The starting design is an 85-residue minibinder that sits against a DUF4275 domain-containing protein from Bacillales, mainly through its fourth helix. Every structure and outcome here comes from computational prediction, and none from measurement.

Target sequence: MIKEDEINRILENLPEEELNEVYWYVKRIQKKYLFKKNLTEKGVIISELFEESQDIIDLWDRTFAWNISEEVKESIYYNQYRWHIFSYEKQVCSIKETARKEFNEVTKSEIYVMYQDSPYVMLYKNANNVVAEDFDSEQDIYIFDRDFTWTYVHTHESMCGPYYYKVK

Starting design: MEETFDELFERLKREAEEKGEKKSIAAIQKDVLKYFLKKVRKGETTATVEDLERFFEEHPIPPDPATDQVQDQYRVLVYFLRKKE

Co-folded model of the target and the binder:
């Protein structure tokens, strides 16, 4: 028996409130699938890093927020969202269309990708054709090269970012 | 005596209510899992994957802006709990 037929039978017997919850989860799964599918169709190879992740996350902090004191970090709520270093104007960056253009133009073969508060980091290989548009559906996402020379950030707030900062 | 997942969840929920904070269930679940992930990385917990699975059977993850973050914490926490077992 096809799982689709069984799912349909289950859904036919669910009240509207429960169907709304199912719909929410289905749409979320679809969004995640389509995001990943778009990247893999571009030849991107995605690996999830669990063991190394804390070191990579710490290195993002030390690299892109190196010049920001703990007192300032507290005042801008850095622990809530790292991108507050940009929105509170404590770190130099490009914003919006300029940031998108700079990210699109930077050479990308291998990049790190992490979400705010996520305990793991993804490694994208073969990322040469990755562009800002690929991340427009994502929120509070931090993208940076393996050498920690630049970061691109897409937020959950339409009034904030995206941001691009190059260390050099 | 180590707090269980459920005991920590109920304590954090109570503390948020006492402060007048409107934290969603998923946001509290995320904080519970972040706490235990820190503990397992330090070798400071006796929690098991079975304990974690039971917790979510009793407290299903609701639709919420924080739902993906709970799932991310869950996946990494399971990884490290299994490694120590």
């Amino acid at each position: 028996m096809i799982k689709e037929d069984e799912i349909n039978r289950i859904l036919e017997n669910l009240p509207e409130e429960e169907l709304n919850e199912v719909y929410w989860y289905v749409k979320r799964i679809q969004k995640k699938y389509l995001f990943k599918k778009n990247l893999t169709e571009k030849g991107v190879i995605i690996s999830e890093l669990f063991e190394e992740s804390q070191d990579i996350i710490d290195l993002w902090d030390r690299t892109f927020a190196w010049n920001i004191s703990e007192e300032v970090k507290e005042s801008i709520y850095y622990n809530q969202y790292r991108w507050h270093i940009f929105s509170y104007e404590k770190q130099v960056c490009s914003i919006k269309e300029t940031a998108r253009k700079e990210f699109n133009e930077v050479t990308k073969s291998e990049i790190y990708v992490m979400y705010q508060d996520s305990p793991y980091v993804m490694l994208y290989k073969n990322a040469n054709n990755v562009v800002a548009e690929d991340f427009d559906s994502e929120q509070d996402i931090y993208i940076f090269d393996r050498d920690f020379t630049w970061t691109y950030v897409h937020t959950h707030e339409s009034m904030c970012g995206p941001y691009y900062y190059k260390v050099k | 005596m180590e707090e269980t997942f459920d005991e920590l969840f109920e304590r954090l929920k109570r503390e948020a209510e006492e402060k007048g904070e409107k934290k969603s269930i998923a946001a509290i679940q995320k904080d519970v899992l972040k706490y235990f992930l820190k503990k397992v990385r330090k070798g400071e917990t006796t929690a098991t994957v079975e304990d974690l699975e039971r917790f979510f059977e009793e407290h299903p993850i609701p639709p919420d802006p924080a739902t993906d973050q709970v799932q991310d914490q869950y996946r990494v926490l399971v990884y490290f709990l299994r490694k120590k077992e």

Along helix 4, binder T67, D68 and Q71 meet a target helix bearing W24, R28 and K32. Binder D72, Q73 and V76 lie against the target loop from D117 to Y120, while R75, Y79, F80 and K83 face target E48, F50 and E51. The binder loop from I61 to P63 rests on target Y25, and helix 2 contributes K30, L37 and R41. Each variant is compared with the incumbent, the best design so far, and all swaps are in the binder.

The swap K83V seems to hurt predicted binding badly. K83 forms a salt bridge with target E51, which a short, uncharged valine cannot reproduce, and the variant has no reliable placement on the target. This suggests that the charge pair helps secure the end of helix 4.

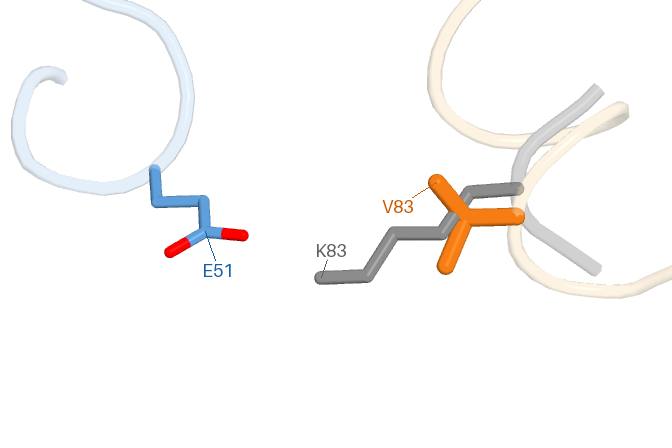
K83V beside target E51, with the old side chain in gray, the new one in orange and the target in blue. Dashes in these pictures mark polar contacts in a single prediction; only those that persist from model to model count as bonds in the text.

With P63R and D64E, the predicted affinity stays about where it was. P63 lies against target E21, W24 and Y25, whereas arginine makes a salt bridge with E21. D64 only grazes target W24, and glutamate finds no lasting partner. The new charge pair may offset the lost packing and the contacts given up by binder L37, I61 and T67. Neither swap is kept.

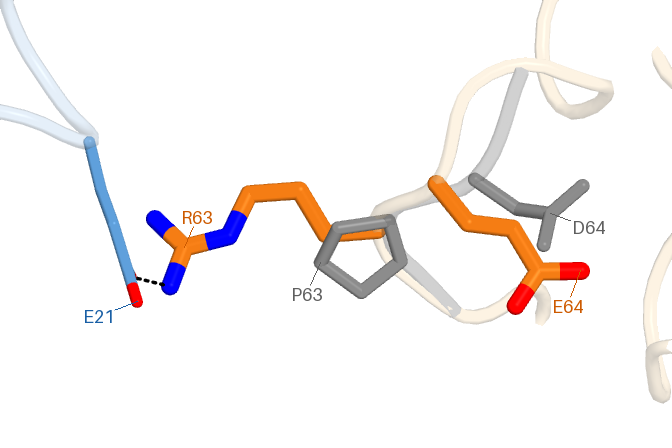
P63R and D64E with target E21, the old binder superimposed on the new pose.

With T67L and Q73K, the modelled binder appears to hold the target far less tightly. In the incumbent, T67 touches target W24, and Q73 rests on target P119 while hydrogen bonding to the backbone of D117. Lysine may fit that backbone site poorly, but the variant cannot be placed with confidence, and either swap could be responsible.

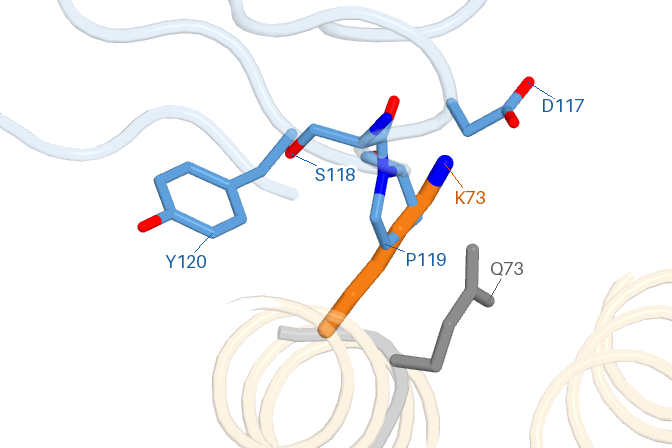
Q73K near target D117, S118, P119 and Y120, the variant superimposed on the earlier pose.

For L37F, the prediction in short is worse binding. Leucine rests against target P119, but phenylalanine makes no consistent contact, and binder R41 loses its hydrogen bond to target S53. The ring is hydrophobic too, so its bulk or shape may be what unsettles helix 2.

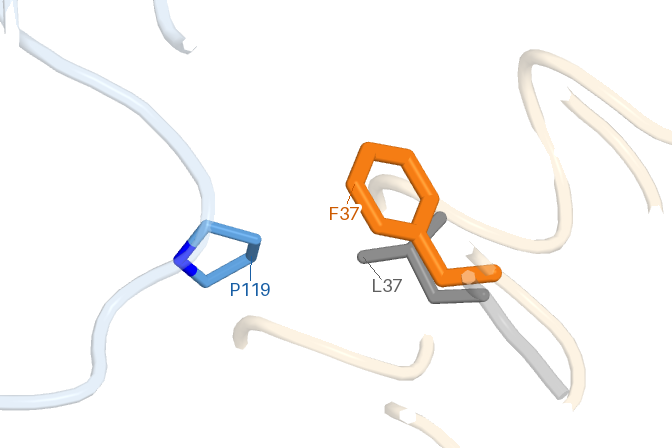
L37F beside target P119.

The binder is next changed by T67P and D68A, and what follows is a predicted impairment. T67's packing against target W24 disappears, as does D68's pairing with target R28 and K32, and the preceding binder loop loses some of its hold. Alanine removes a complementary charge and proline constrains the backbone, so both are plausible causes.

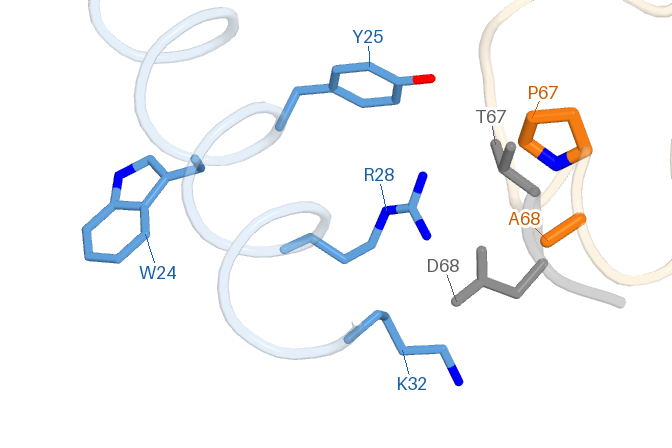
T67P and D68A with target W24, Y25, R28 and K32.

In the presence of D64R and Q69E, computed binding appears greatly diminished. Position 64 remains marginal, brushing target Y25 instead of W24. Q69 only skims target Q116 and D117, but glutamate puts a negative charge close to that aspartate, and binder L37, I61 and P63 lose contacts. Repulsion is a reasonable explanation, although Q69E is not tested alone.

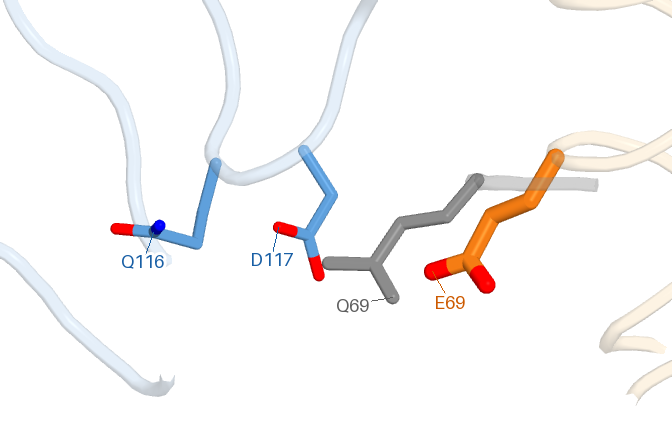
Q69E beside target Q116 and D117.

Together, D64F and Y79N seem to do serious harm to predicted binding. D64 has little contact to lose, whereas Y79 lies against target F50 and E51 and hydrogen bonds to the latter. Asparagine lacks the ring's reach and surface, which may matter, but there is no dependable pose to inspect and the new phenylalanine could also contribute.

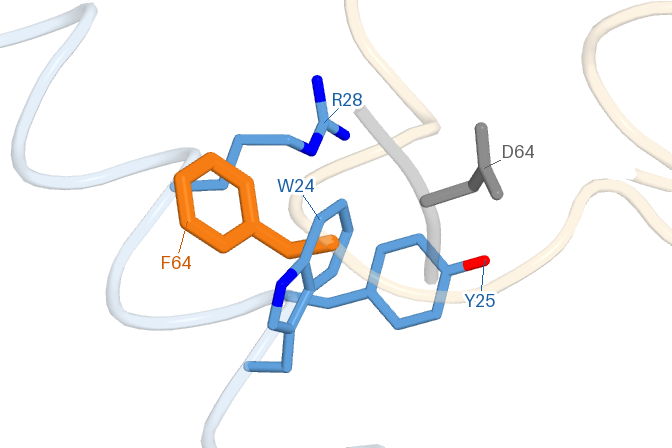
D64F near target W24, Y25 and R28, the variant superimposed on the earlier pose.

With F80H, the predicted affinity falls. Phenylalanine packs against target F50 and E51, while histidine instead hydrogen bonds to the F50 backbone. Binder R41 shifts from target S53 to Q54, and binder L37 and I61 lose contacts. A polar bond seems a poor exchange for hydrophobic packing here.

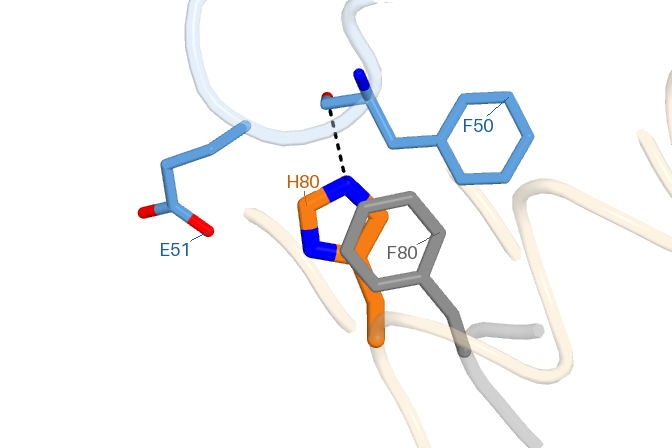
F80H beside target F50 and E51.

With V76L, the binder is expected to bind much less tightly. Valine nestles among target F50, P119 and Y120. Leucine keeps F50 and P119 but loses Y120, and helix 2 lets go of target P119 and S53. The site probably has little spare room, so even one extra carbon can disturb how the binder sits.

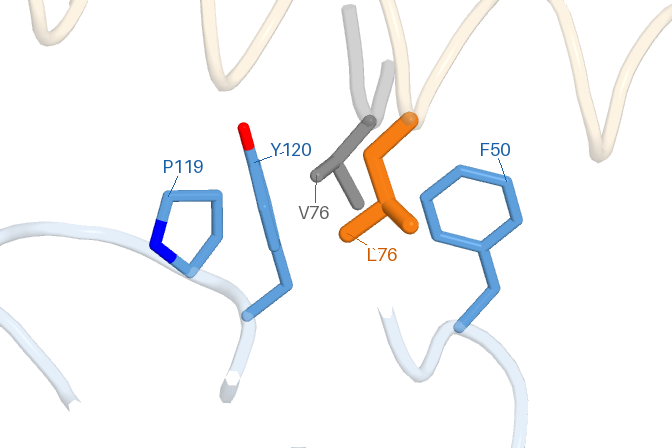
V76L among target F50, P119 and Y120.

For E21I and Q69R, the prediction in short is better binding. Binder position 21 has no lasting contact before or after. Where Q69 hardly reached the target loop, arginine lies along Y115, D117 and S118, and binder D72 gains packing and a hydrogen bond with target S118. A long, positive side chain plausibly suits the surroundings of the acidic D117. The contacts point to Q69R, though they cannot exclude a part for E21I. Both swaps carry forward in the new incumbent.

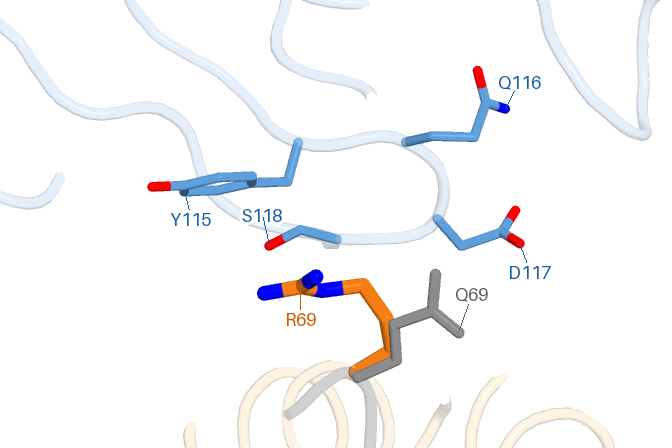
Q69R beside target Y115, Q116, D117 and S118.

This incumbent is changed by Q71I, and a large predicted impairment follows. Glutamine hydrogen bonds to target R28, which an isoleucine side chain cannot do, and the variant finds no convincing position on the target. Since the swap comes alone, the damage belongs to position 71, probably through the loss of that bond.

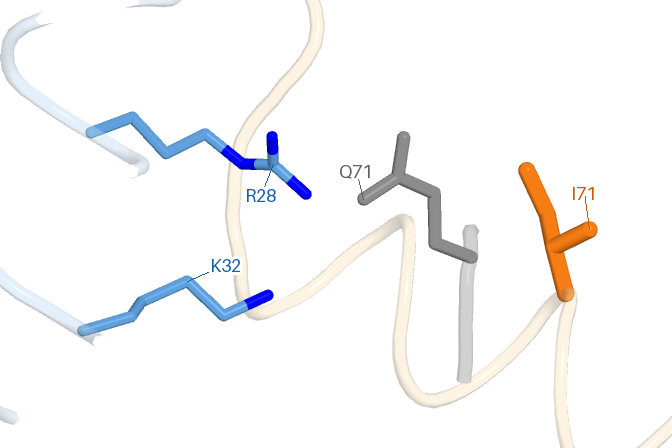
Q71I near target R28 and K32, the variant superimposed on the earlier pose.

In the presence of P62L and R69M, modelled binding appears sharply reduced. Proline's light touch on target Y25 vanishes, along with the backbone hydrogen bond from binder I61. Methionine still meets target D117 and S118 but misses Y115, and binder K30 loses its salt bridge to D117. A looser binder loop, the missing positive charge, or both could account for the result.

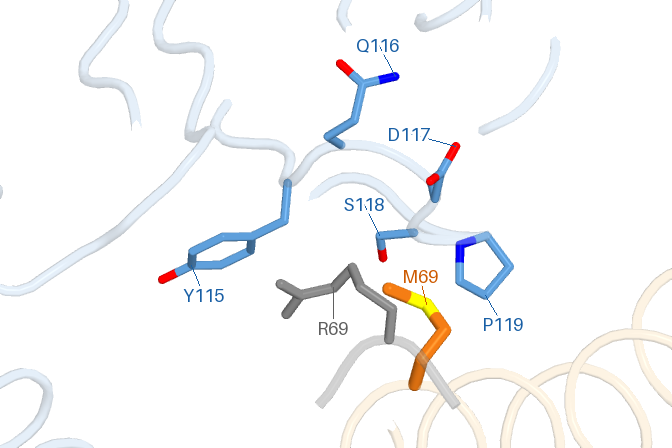
R69M with target Y115, Q116, D117, S118 and P119.

The swap Q73Y seems to help predicted binding. Tyrosine preserves glutamine's hydrogen bond to the backbone of target D117 and its packing against P119, and it adds a hydrogen bond to the D117 side chain. A ring suits the flat face of proline and a hydroxyl suits a carboxylate, which may explain the gain. Binder D72 shifts its packing from target S118 to P119, while binder L37 and D68 give up some packing. Q73Y joins E21I and Q69R in the incumbent.

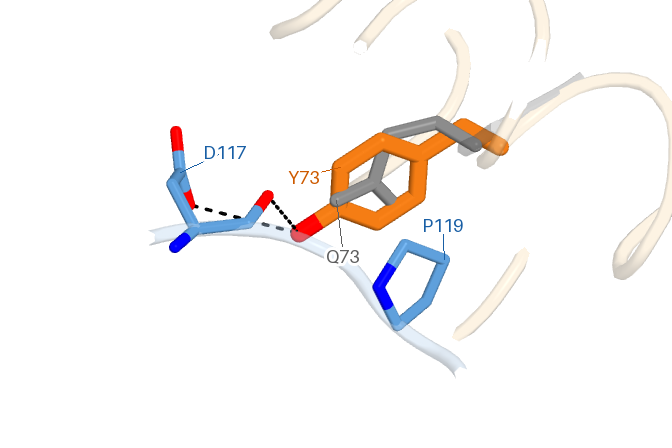
Q73Y beside target D117 and P119.

With Y79F, the computed affinity is essentially unchanged. Phenylalanine still lies against target F50 and E51 but cannot hydrogen bond to E51. The ring therefore seems to do the useful work, and the hydroxyl appears dispensable. The incumbent keeps its tyrosine.

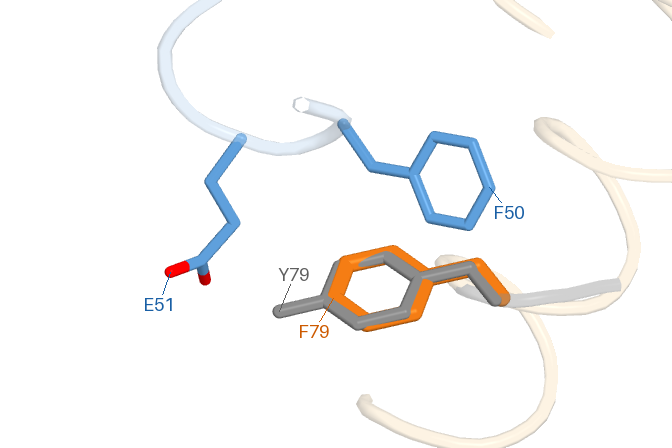
Y79F beside target F50 and E51.

With Q71I and Y79F together, the binder is predicted to bind far less tightly. The swaps remove the groups that hydrogen bond to target R28 and E51, and no trustworthy pose emerges. Because Y79F alone is tolerated and Q71I alone badly damages the previous incumbent, position 71 is the likely cause.

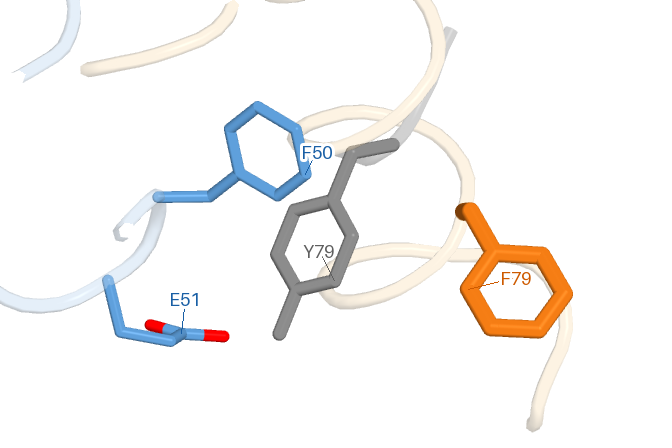
Y79F near target F50 and E51, the variant superimposed on the earlier pose.

For Y79F and K84R, the prediction is little or no change. F79 again retains the packing against target F50 and E51. Position 84 stays positive, and neither lysine nor arginine engages the target consistently there. The incumbent stands.

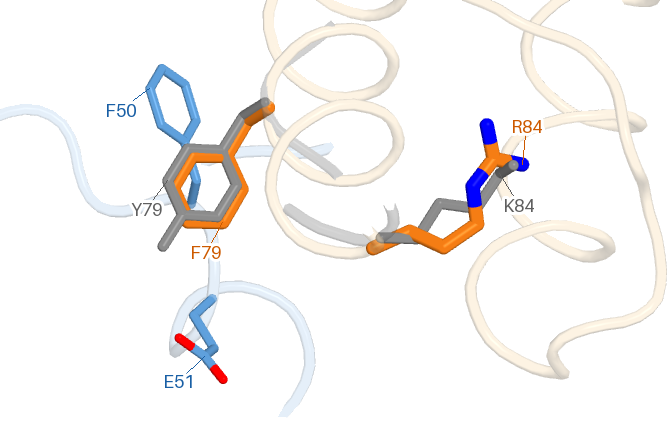
Y79F and K84R with target F50 and E51.

When the binder is changed by D68N and F80V, the expected consequence is severe impairment. Asparagine has nearly the shape of aspartate but no charge, and the salt bridges to target R28 and K32 are lost. Valine fails to reach target F50 and E51 as phenylalanine does, and the binder loop loses its backbone hydrogen bonds to target Y25. Both ends of helix 4 lose contacts at once, so the blame cannot be divided.

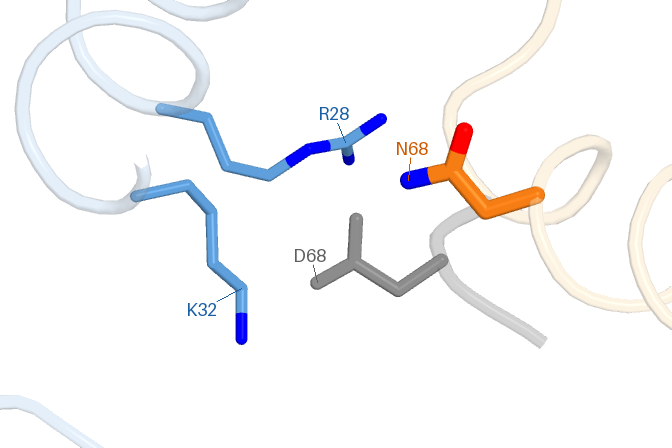
D68N beside target R28 and K32.

The best design overall carries E21I, Q69R and Q73Y. It is predicted to bind better than the starting design, and its interface is modelled with confidence.

Final design: MEETFDELFERLKREAEEKGIKKSIAAIQKDVLKYFLKKVRKGETTATVEDLERFFEEHPIPPDPATDRVQDYYRVLVYFLRKKE

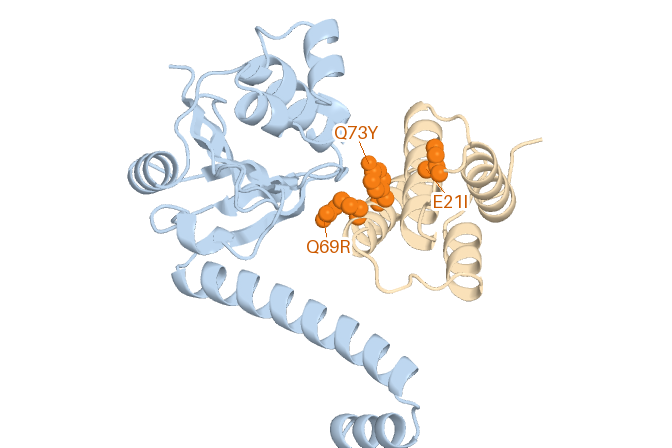
The whole final complex, with the target in pale blue, the binder in pale orange and the side chains that differ from the start as orange spheres.

The predictions favor a binder whose fourth helix matches each target patch in turn. Facing the basic R28 and K32, they favor an acid at binder position 68 and a hydrogen-bonding glutamine at 71. Along the target loop from Y115 to Y120, they favor a long, positive side chain at 69 and tyrosine at 73, supported by binder D72. Between target F50, P119 and Y120, position 76 does better with compact valine than with leucine. Around target F50 and E51, the preference is for aromatic rings at 79 and 80, the latter nonpolar, and a positive charge at 83.

There appears to be some freedom at binder positions 63, 64 and 84, and in the hydroxyl of Y79. The changes to avoid are extra bulk at 37 or 76, histidine at 80, and hydrophobic replacements for Q71 or K83. On the less certain evidence of paired swaps, the predictions also disfavor neutralizing binder D68 or placing a negative charge beside target D117.